# Nanobody replacements against General stress protein 14

The target is bacterial General stress protein 14: MSTLILVFHPHLKDGSRVNACLLAELAAQGEDNIIVRDEYAEYPNFSVNADTEHELLEAADRVILQFPFYWYSSPALLKEWEDEVITAGWAYAGAHALKGKELKLVVTTGSDAAKYRKDGEYSHTMEELLSPFEVVAYKVGMNYAEPFLVQGTATIGDAELNQAAADYVSAILD

The starting nanobody, numbered sequentially along its chain: DVQLVESGGGLVQPGGSLRLSCAASESLSNIFMMAWYRQGPGEQRELVAVITSEGIIRYADSVKGRFTISRDNAKNMVYLLMSNLRPEDTAVYYCNRNMQPPWGQGTQVTVSS

Co-folded model of the target and the binder:
């Protein structure tokens, strides 16, 4: 199974302790069927190249969107990527380029999980806040997998982060 | 596309040392993760070491304490210092960025008495 991980973190190389740790632990497994792309490094000016992204997506069985949670949603480049890449005549409206592929989200949140509950500060679950991605998967015929979450990253300690990285590897390699 | 060229391999006796170099055609400051892999005869390619732009380092268990990965962003170089080499370290060594193809030609390391 070939896996494409598209990372949408504007500061991956110098500002994401958690995401860098997850990806380093995954790389340490030595799997040769996983491709990781730093989309903010590829598109610092938001000029997404749909042909390039289409080639990568067509070759993958599993697509993972990995991003920090910004304002209860994704960073802006992920939305630009969706608009430019998931297009009529390729993904829908007479075409089915993504049909049968898996879509999985890997999402990190600064705030802890308790805030993302009906009775928590934000009064909405992560499932609810991520549901637009589930609708995208449904629309284009992808199989929507349960998201992998690392929450409370603002205060996460080394032991908890190491466990999250191990869990991440298990979730990706499963 | 980033091009990576490995060098520094050779024949060395058990217990010896080698330093592998990887030259990148693109600035390393734009690459969040660099790695060394190796592939022995008839074997699958396996990870040796990983280094991120923030300095997170991981090693395969088989090389911990003997190998050191480093990156020099000013020179656009990634290094693998290999010490206390063993016959089982014999392989073609490849460097890689972000776990992405393509793979280069690699550099041969042969550990033999």
């Amino acid at each position: 199974m070939s896996t494409l991980i598209l990372v949408f973190h504007p500061h991956l190389k110098d500002g994401s302790r958690v995401n860098a740790c997850l990806l380093a632990e995954l790389a340490a497994q030595g799997e040769d069927n996983i491709i990781v792309r730093d989309e903010y490094a590829e598109y610092p000016n938001f000029s997404v190249n749909a042909d390039t992204e289409h080639e990568l997506l067509e070759a993958a069985d599993r697509v993972i969107l990995q991003f920090p949670f910004y304002w209860y949603s994704s960073p802006a480049l992920l939305k630009e990527w969706e608009d430019e890449v998931i297009t009529a005549g390729w993904a829908y409206a007479g075409a089915h380029a993504l049909k049968g592929k898996e879509l999985k989200l890997v999402v990190t949140t600064g705030s802890d999980a308790a805030k993302y509950r009906k009775d928590g500060e934000y009064s909405h679950t992560m499932e609810e806040l991520l549901s637009p991605f589930e609708v995208v998967a449904y629309k284009v015929g992808m199989n929507y997998a349960e998201p992998f979450l690392v929450q409370g990253t603002a205060t996460i300690g080394d032991a908890e982060l190491n466990q999250a990285a191990a869990d991440y590897v298990s979730a990706i390699l499963d | 596309d980033v091009q990576l060229v490995e060098s520094g391999g050779g024949l060395v006796q058990p217990g010896g040392s080698l330093r592998l170099s990887c030259a990148a055609s693109e600035s390393l400051s734009n690459i969040f993760m660099m790695a060394w892999y190796r592939q022995g005869p008839g074997e699958q390619r396996e990870l040796v070491a990983v280094i991120t732009s923030e300095g997170i380092i991981r090693y395969a268990d088989s090389v911990k304490g003997r190998f050191t990965i480093s990156r020099d962003n000013a020179k656009n170089m990634v290094y693998l210092l290999m010490s206390n080499l063993r016959p089982e370290d014999t392989a073609v060594y490849y460097c890689n960025r972000n776990m992405q193809p393509p793979w280069g030609q690699g550099t041969q390391v042969t550990v033999s008495s």

All structures and outcomes here are computed predictions, untested by experiment.

## Serine 29 to aspartate, phenylalanine 32 to histidine, valine 50 to threonine

In the binder's CDR1, Ser29 grazes target Lys13, while Phe32 nestles among target Leu12, Lys13, Leu23, Val36 and Asp38. In CDR2, Val50 meets target Ala24 and Ala27. Are these replacements worth making?

Probably not: predicted binding falls sharply, and no reliable pose emerges. Polar groups may suit these largely greasy contacts poorly. The starting design remains the template, which changes only when a mutant beats it.

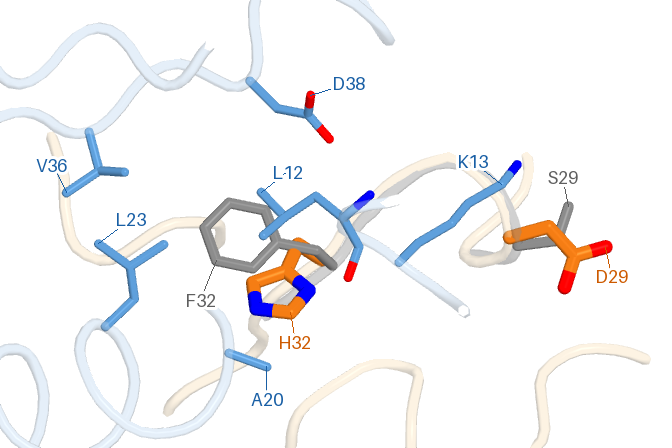
Replacements at 29 and 32, overlaid on the earlier pose near target Lys13 and Leu23, with old side chains gray, new ones orange and target residues blue. Only one of the repeated predictions is pictured each time, with dashes for its possible hydrogen bonds; some don't hold up in repeat predictions, and the text doesn't count them.

## Methionine 33 to leucine, valine 50 to isoleucine, glutamate 54 to proline, arginine 97 to threonine

Binder Met33 and Val50 both touch target Ala27. Glu54 hydrogen-bonds to the target backbone at Asp14 and Gly15, and Arg97, in CDR3, forms a salt bridge with target Glu42. Does this mutant bind better?

No, it is predicted to bind worse. Leu33 and Ile50 preserve the packing, but Pro54 only leans on target Lys13, and Thr97 finds no lasting partner. The lost polar bonds are a plausible cause.

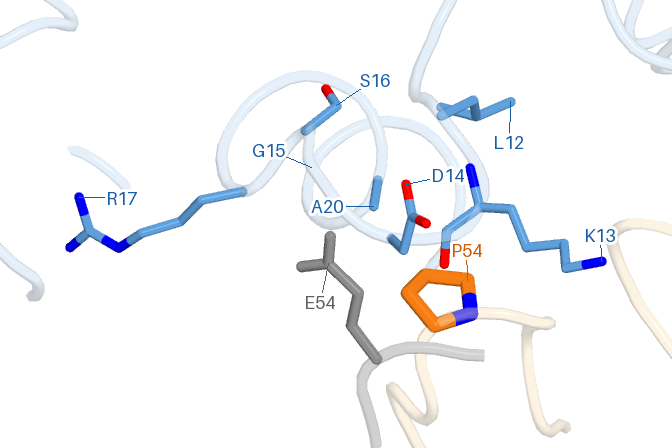
Glutamate 54 to proline, near target Lys13, Asp14 and Gly15.

## Threonine 52 to valine, serine 53 to asparagine, methionine 99 to tryptophan

Binder Thr52 skims target Ala20 and Ala24, Ser53 hydrogen-bonds to the backbone of target Lys13, and Met99 lies against target Ala27, Ile34 and Val36. What verdict describes the effect on binding?

Improvement, the prediction says. Val52 settles onto both alanines, Asn53 also bonds to the backbone of target Leu12, and Trp99 moves to the target's Gly30–Asp32 loop, bonding to Glu31's backbone. Glu54 loses its hydrogen bonds. Trading a hydroxyl for a methyl beside alanines plausibly helps, though the replacements cannot be credited separately. All three enter the template.

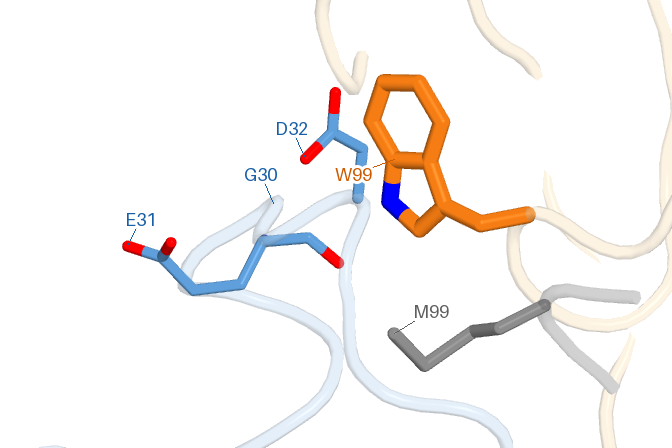
Methionine 99 to tryptophan beside target Gly30, Glu31 and Asp32, with the old binder overlaid on the new pose.

## Serine 29 to asparagine, isoleucine 31 to leucine, isoleucine 56 to tyrosine, arginine 97 to methionine

Binder Ser29 now has a backbone hydrogen bond to target Lys13, which Ile31 brushes. Ile56 covers target Ala20 and Ala24, and Arg97 pairs with target Glu42. Does this mutant outperform the template?

No, it is predicted to underperform badly, with no dependable pose. Methionine cannot form the salt bridge, and tyrosine may crowd the target helix.

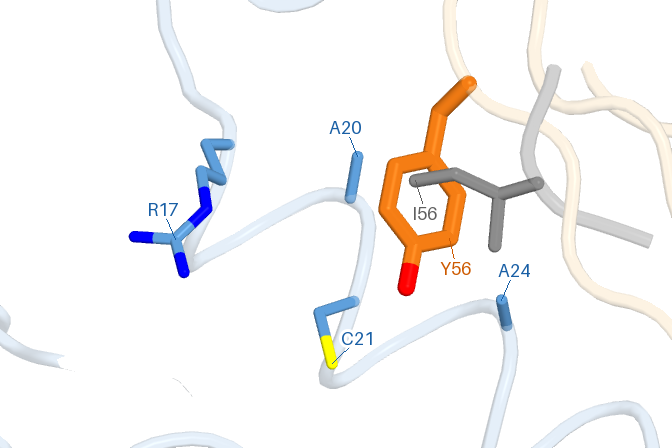
Isoleucine 56 to tyrosine, near target Ala20, Cys21 and Ala24.

## Asparagine 30 to glycine, methionine 33 to leucine, valine 52 to aspartate, arginine 97 to glycine

Binder Asn30 lightly touches target Lys13 and Ala41, and Met33 rests on target Leu23 and Ala27. Val52 sits on the helix alanines, and Arg97 holds target Glu42. Would you expect a better or a worse binder?

A far worse one is predicted, and its placement is uncertain. Burying aspartate against alanines is probably costly, and glycine forfeits the salt bridge.

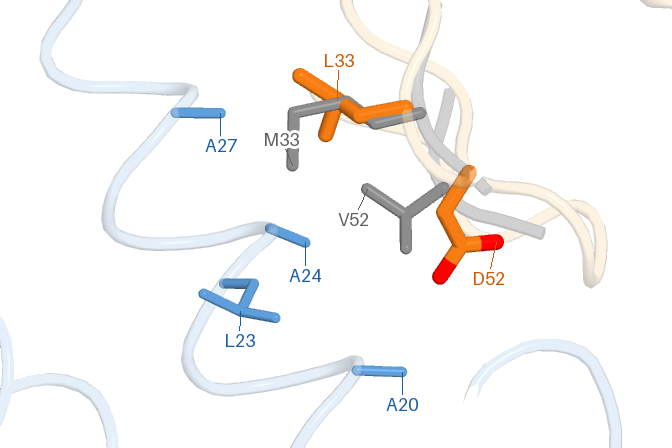
Replacements at 33 and 52, overlaid on the earlier pose near target Ala20, Leu23, Ala24 and Ala27.

## Arginine 58 to lysine, tryptophan 99 to alanine, glutamine 100 to leucine

Binder Arg58 pairs with target Glu25 and touches Ala28. Trp99 lies along the target's Gly30–Asp32 loop, and Gln100 bonds to the backbone of target Val36. Do these replacements impair binding?

Yes, predicted binding is severely impaired, leaving no credible pose. Lysine keeps the charge, but alanine offers little packing surface and leucine's side chain cannot hydrogen-bond; any of the three could contribute.

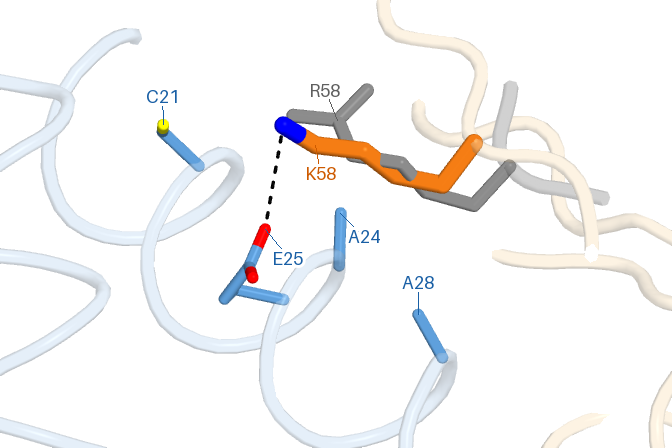
Arginine 58 to lysine, near target Glu25 and Ala28.

## Valine 52 to isoleucine, asparagine 98 to lysine, proline 101 to leucine

Binder Val52 contacts target Ala20 and Ala24, Asn98 skirts target Ala27 and the Ile34–Val36 strand, and Pro101 has no regular partner. Is this combination worth it?

Probably not; a steep fall in binding is predicted, without a settled pose. Space at 52 may be tight, or the other replacements may reshape CDR3.

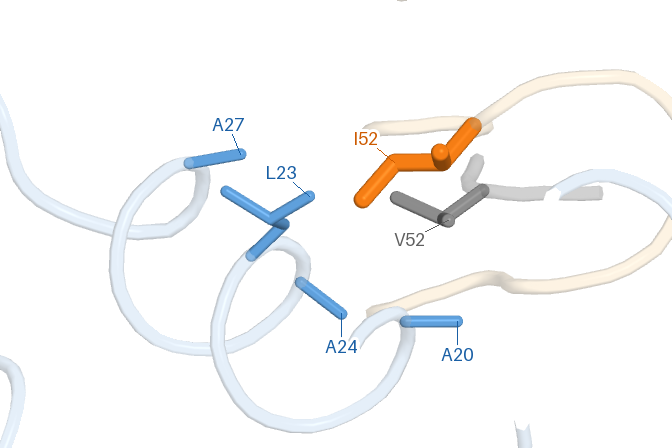
Valine 52 to isoleucine, near target Ala20 and Ala24.

## Serine 29 to leucine, asparagine 30 to alanine, valine 50 to serine, arginine 97 to lysine

Binder Ser29 and Asn30 lie by target Lys13, Val50 presses on target Ala27, and Arg97 bridges to target Glu42. Does the nanobody bind better with these replacements?

No, much worse in the prediction, which cannot place it reliably. Serine gives up valine's nonpolar surface, and lysine may not reproduce arginine's reach.

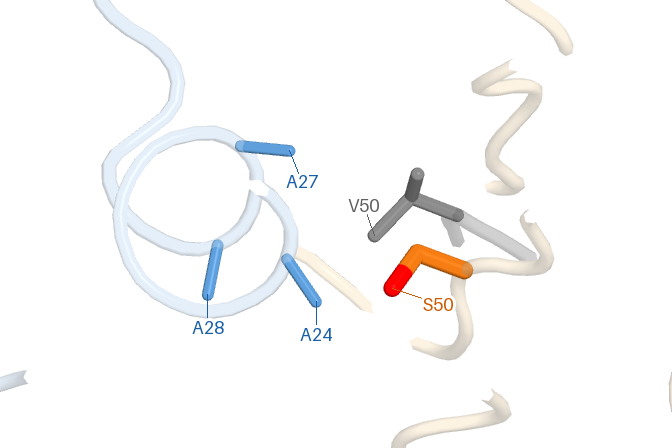
Valine 50 to serine, near target Ala24, Ala27 and Ala28.

## Asparagine 30 to aspartate, phenylalanine 32 to tyrosine, asparagine 53 to serine

Binder Asn30 grazes target Lys13, Phe32 contacts target Leu12, Leu23 and Asp38, and Asn53 bonds to the target backbone at Leu12 and Lys13. What happens to binding?

Decline, and a large predicted one. Yet Asp30 gains a salt bridge to target Lys13, Tyr32 retains the ring's contacts, and Ser53 keeps the hydrogen bonds. Some packing slips elsewhere, including Ile56 against target Ala24, but the contacts do not explain so large a drop.

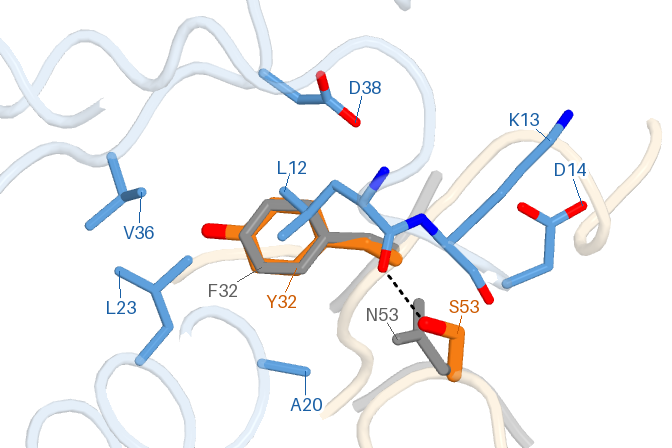
Phenylalanine 32 to tyrosine and asparagine 53 to serine, near target Leu12, Lys13 and Leu23.

## Serine 29 to lysine, isoleucine 31 to phenylalanine, asparagine 53 to leucine, isoleucine 56 to tyrosine

Binder Ser29, Ile31 and Asn53 all adjoin target Lys13, while Ile56 covers target Ala20 and Ala24. Can this mutant outperform the template?

No, its predicted binding falls far short, and no convincing pose appears. The new lysine may repel target Lys13, and leucine lacks asparagine's hydrogen-bonding amide.

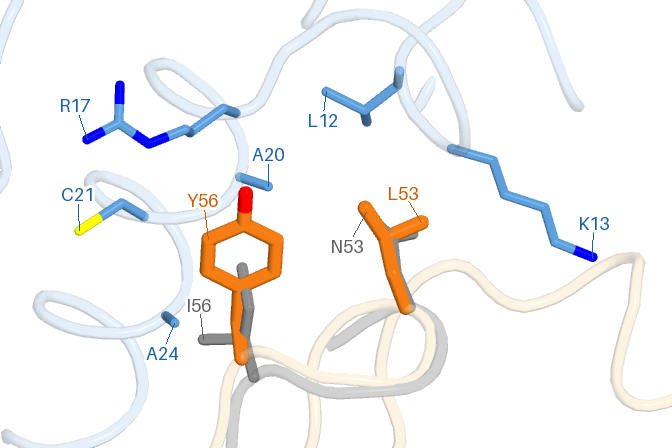
Isoleucine 56 to tyrosine and asparagine 53 to leucine, near target Lys13, Ala20 and Ala24.

## Asparagine 30 to aspartate, glutamate 54 to aspartate, glycine 55 to aspartate, tryptophan 99 to methionine

Binder Asn30 brushes target Lys13 and Ala41, Glu54 and Gly55 make no persistent contact, and Trp99 lies on the target's Gly30–Asp32 loop. Is the result a better or a worse binder?

A better one, by prediction. Asp54 forms a salt bridge with target Lys13, despite sitting near the like-charged target Asp14, and Asn53 now bonds to Asp14's backbone. Met99 returns to target Ala27 and Ile34. Asp30 touches only lightly, and Asp55 has no steady partner. Negative charge around Lys13 may help, although Asp30 also appeared in a losing mutant. All four replacements join the template.

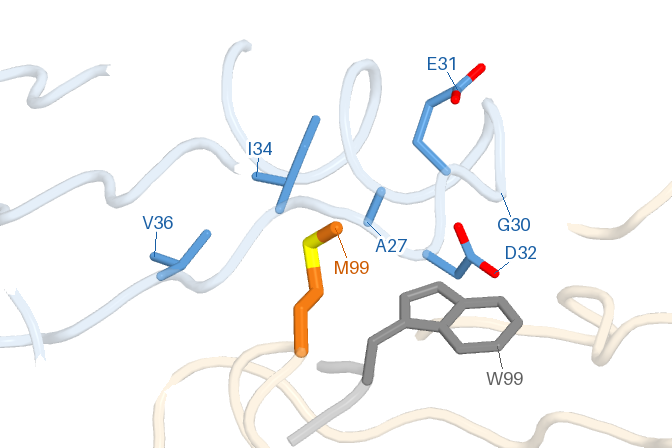
Tryptophan 99 to methionine, near target Ala27, Glu31 and Ile34.

## Isoleucine 31 to glycine, phenylalanine 32 to valine, asparagine 98 to tryptophan

Binder Ile31 skims target Lys13, Phe32 fills the patch around target Leu12, Leu23 and Val36, and Asn98 now bonds backbone to backbone with target Val36. Is binding impaired?

Yes, heavily, according to the prediction, and the pose becomes uncertain. Valine probably underfills the ring's site, while tryptophan may crowd the target strand.

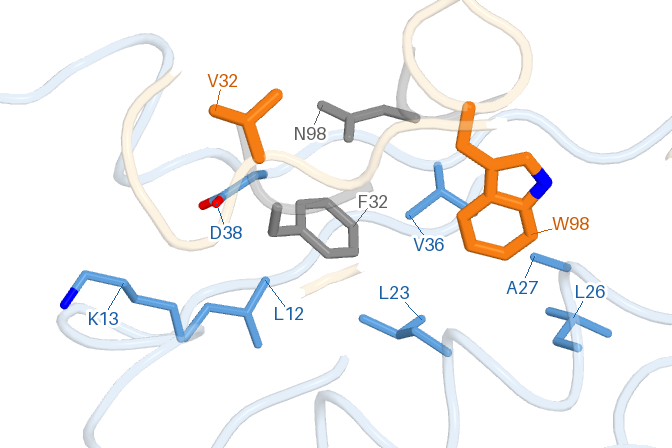
Phenylalanine 32 to valine and asparagine 98 to tryptophan, near target Leu23 and Val36.

## Serine 29 to arginine, phenylalanine 32 to leucine, valine 50 to alanine, glutamine 100 to aspartate

Binder Ser29 and Phe32 touch target Lys13, and Val50 meets target Ala27. Gln100 rests on target Ile35 and bonds to Val36's backbone. Are these changes worthwhile?

Probably not, as predicted binding drops greatly and no trustworthy pose remains. Leucine and alanine shrink the nonpolar surface, and arginine may repel target Lys13.

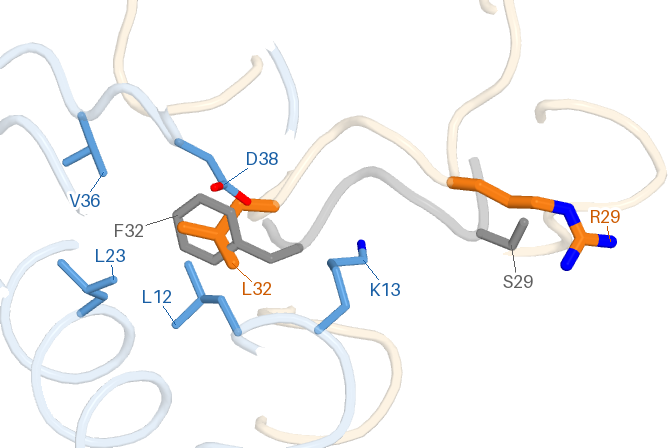
Phenylalanine 32 to leucine and serine 29 to arginine, near target Leu12, Lys13 and Leu23.

## Phenylalanine 32 to isoleucine, valine 50 to phenylalanine, asparagine 98 to leucine

Binder Phe32 spans target Leu12, Leu23 and Val36, Val50 contacts target Ala27, and Asn98 pairs with the target strand. Does this mutant bind better?

No, it is predicted to bind far worse, with no clear placement. Every new side chain is hydrophobic, so shape probably matters as well as greasiness.

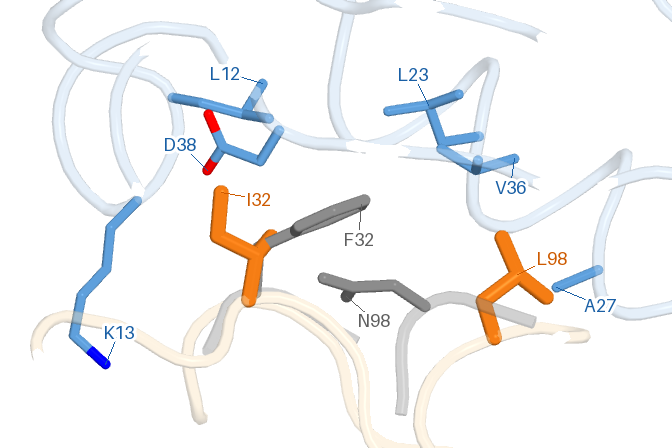
Phenylalanine 32 to isoleucine and asparagine 98 to leucine, near target Leu23 and Val36.

## Aspartate 30 to asparagine, asparagine 53 to serine, aspartate 54 to glycine, aspartate 55 to glycine

Binder Asp30 grazes target Lys13, Asn53 bonds to the backbone of target Asp14, Asp54 pairs with Lys13, and Asp55 has no fixed partner. Which verdict sums up the effect?

Decline, predicted to be steep. Ser53 loses the hydrogen bond, Gly54 trades the salt bridge for a backbone bond, and Phe32 loses target Lys13, Val36 and Asp38. Removing these polar anchors may loosen the neighboring packing too.

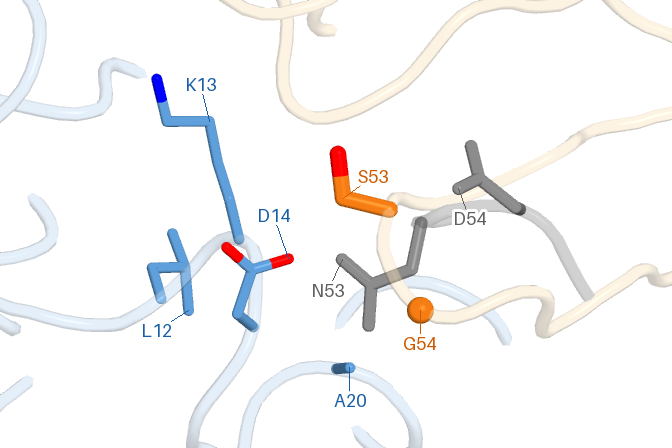
Asparagine 53 to serine and aspartate 54 to glycine, near target Lys13 and Asp14.

## Asparagine 53 to glycine, isoleucine 56 to phenylalanine, glutamine 100 to arginine

Binder Asn53 lies against target Lys13 and Asp14, Ile56 against target Ala20, and Gln100 against target Ile35 and Val36. Does this mutant outdo the template?

No, it is predicted to underperform. Phe56 reaches target Cys21 and Ala24 as well, and framework Arg45 pairs with target Asp32. However, Gly53 hardly makes contact, Arg100 finds no stable partner, and Asp54's salt bridge disappears. Those losses apparently outweigh the gains.

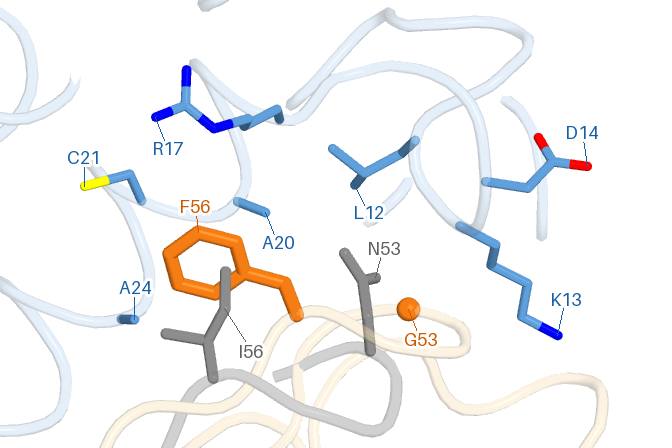
Isoleucine 56 to phenylalanine and asparagine 53 to glycine, near target Lys13, Ala20 and Ala24.

## Phenylalanine 32 to tyrosine, asparagine 98 to leucine, glutamine 100 to asparagine

Binder Phe32 occupies the patch around target Leu12 and Leu23, while Asn98 and Gln100 both bond to the backbone of target Val36. Do we get a better or a worse binder?

A much worse one is predicted, lacking a firm pose. Tyrosine's hydroxyl may fit poorly, and the shorter asparagine may miss the strand.

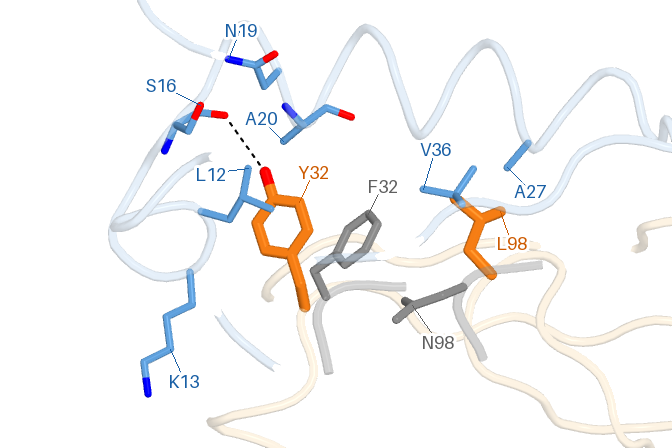
Phenylalanine 32 to tyrosine and asparagine 98 to leucine, near target Leu12, Lys13 and Val36.

## What the predictions favor

The best design carries Asp30, Val52, Asn53, Asp54 and Asp55, with the original Met99 restored. It has a confidently modelled interface and is predicted to bind far better than the start.

Its sequence is: DVQLVESGGGLVQPGGSLRLSCAASESLSDIFMMAWYRQGPGEQRELVAVIVNDDIIRYADSVKGRFTISRDNAKNMVYLLMSNLRPEDTAVYYCNRNMQPPWGQGTQVTVSS

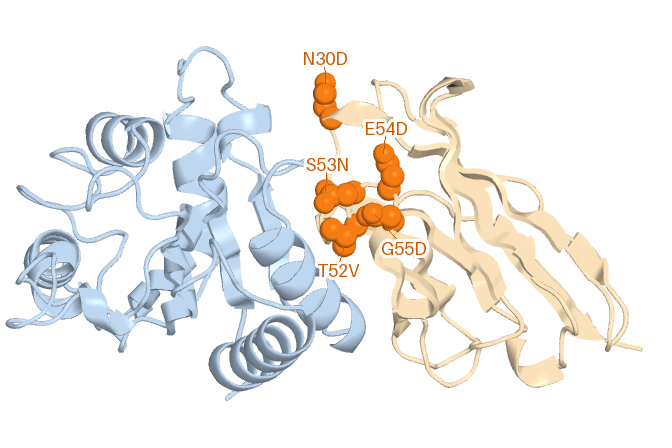
The final complex, with the target pale blue, the binder pale orange and side chains that differ from the start as orange spheres.

Replacements always came in groups, so each positional preference is an inference. The predictions favor a close nonpolar fit: binder Phe32 among target Leu12, Leu23 and Val36, and Met33, Val50, Val52 and Ile56 along the alanine-rich helix. Position 99 appears to need a sizeable hydrophobic side chain, either methionine or tryptophan.

Around that core, they favor binder Asn53 and Asp54 at the target's Lys13–Asp14 loop, Arg58 and Arg97 opposite target Glu25 and Glu42, and Asn98 and Gln100 hydrogen-bonding to the backbone of target Val36.

They argue against replacing binder Phe32, Val50 or Arg97, even conservatively, since every such mutant fares worse. They also discourage charge at 52, aromatic bulk at 56, added positive charge near target Lys13, and giving up the hydrogen bonds to the target's backbone at Asp14 and Val36.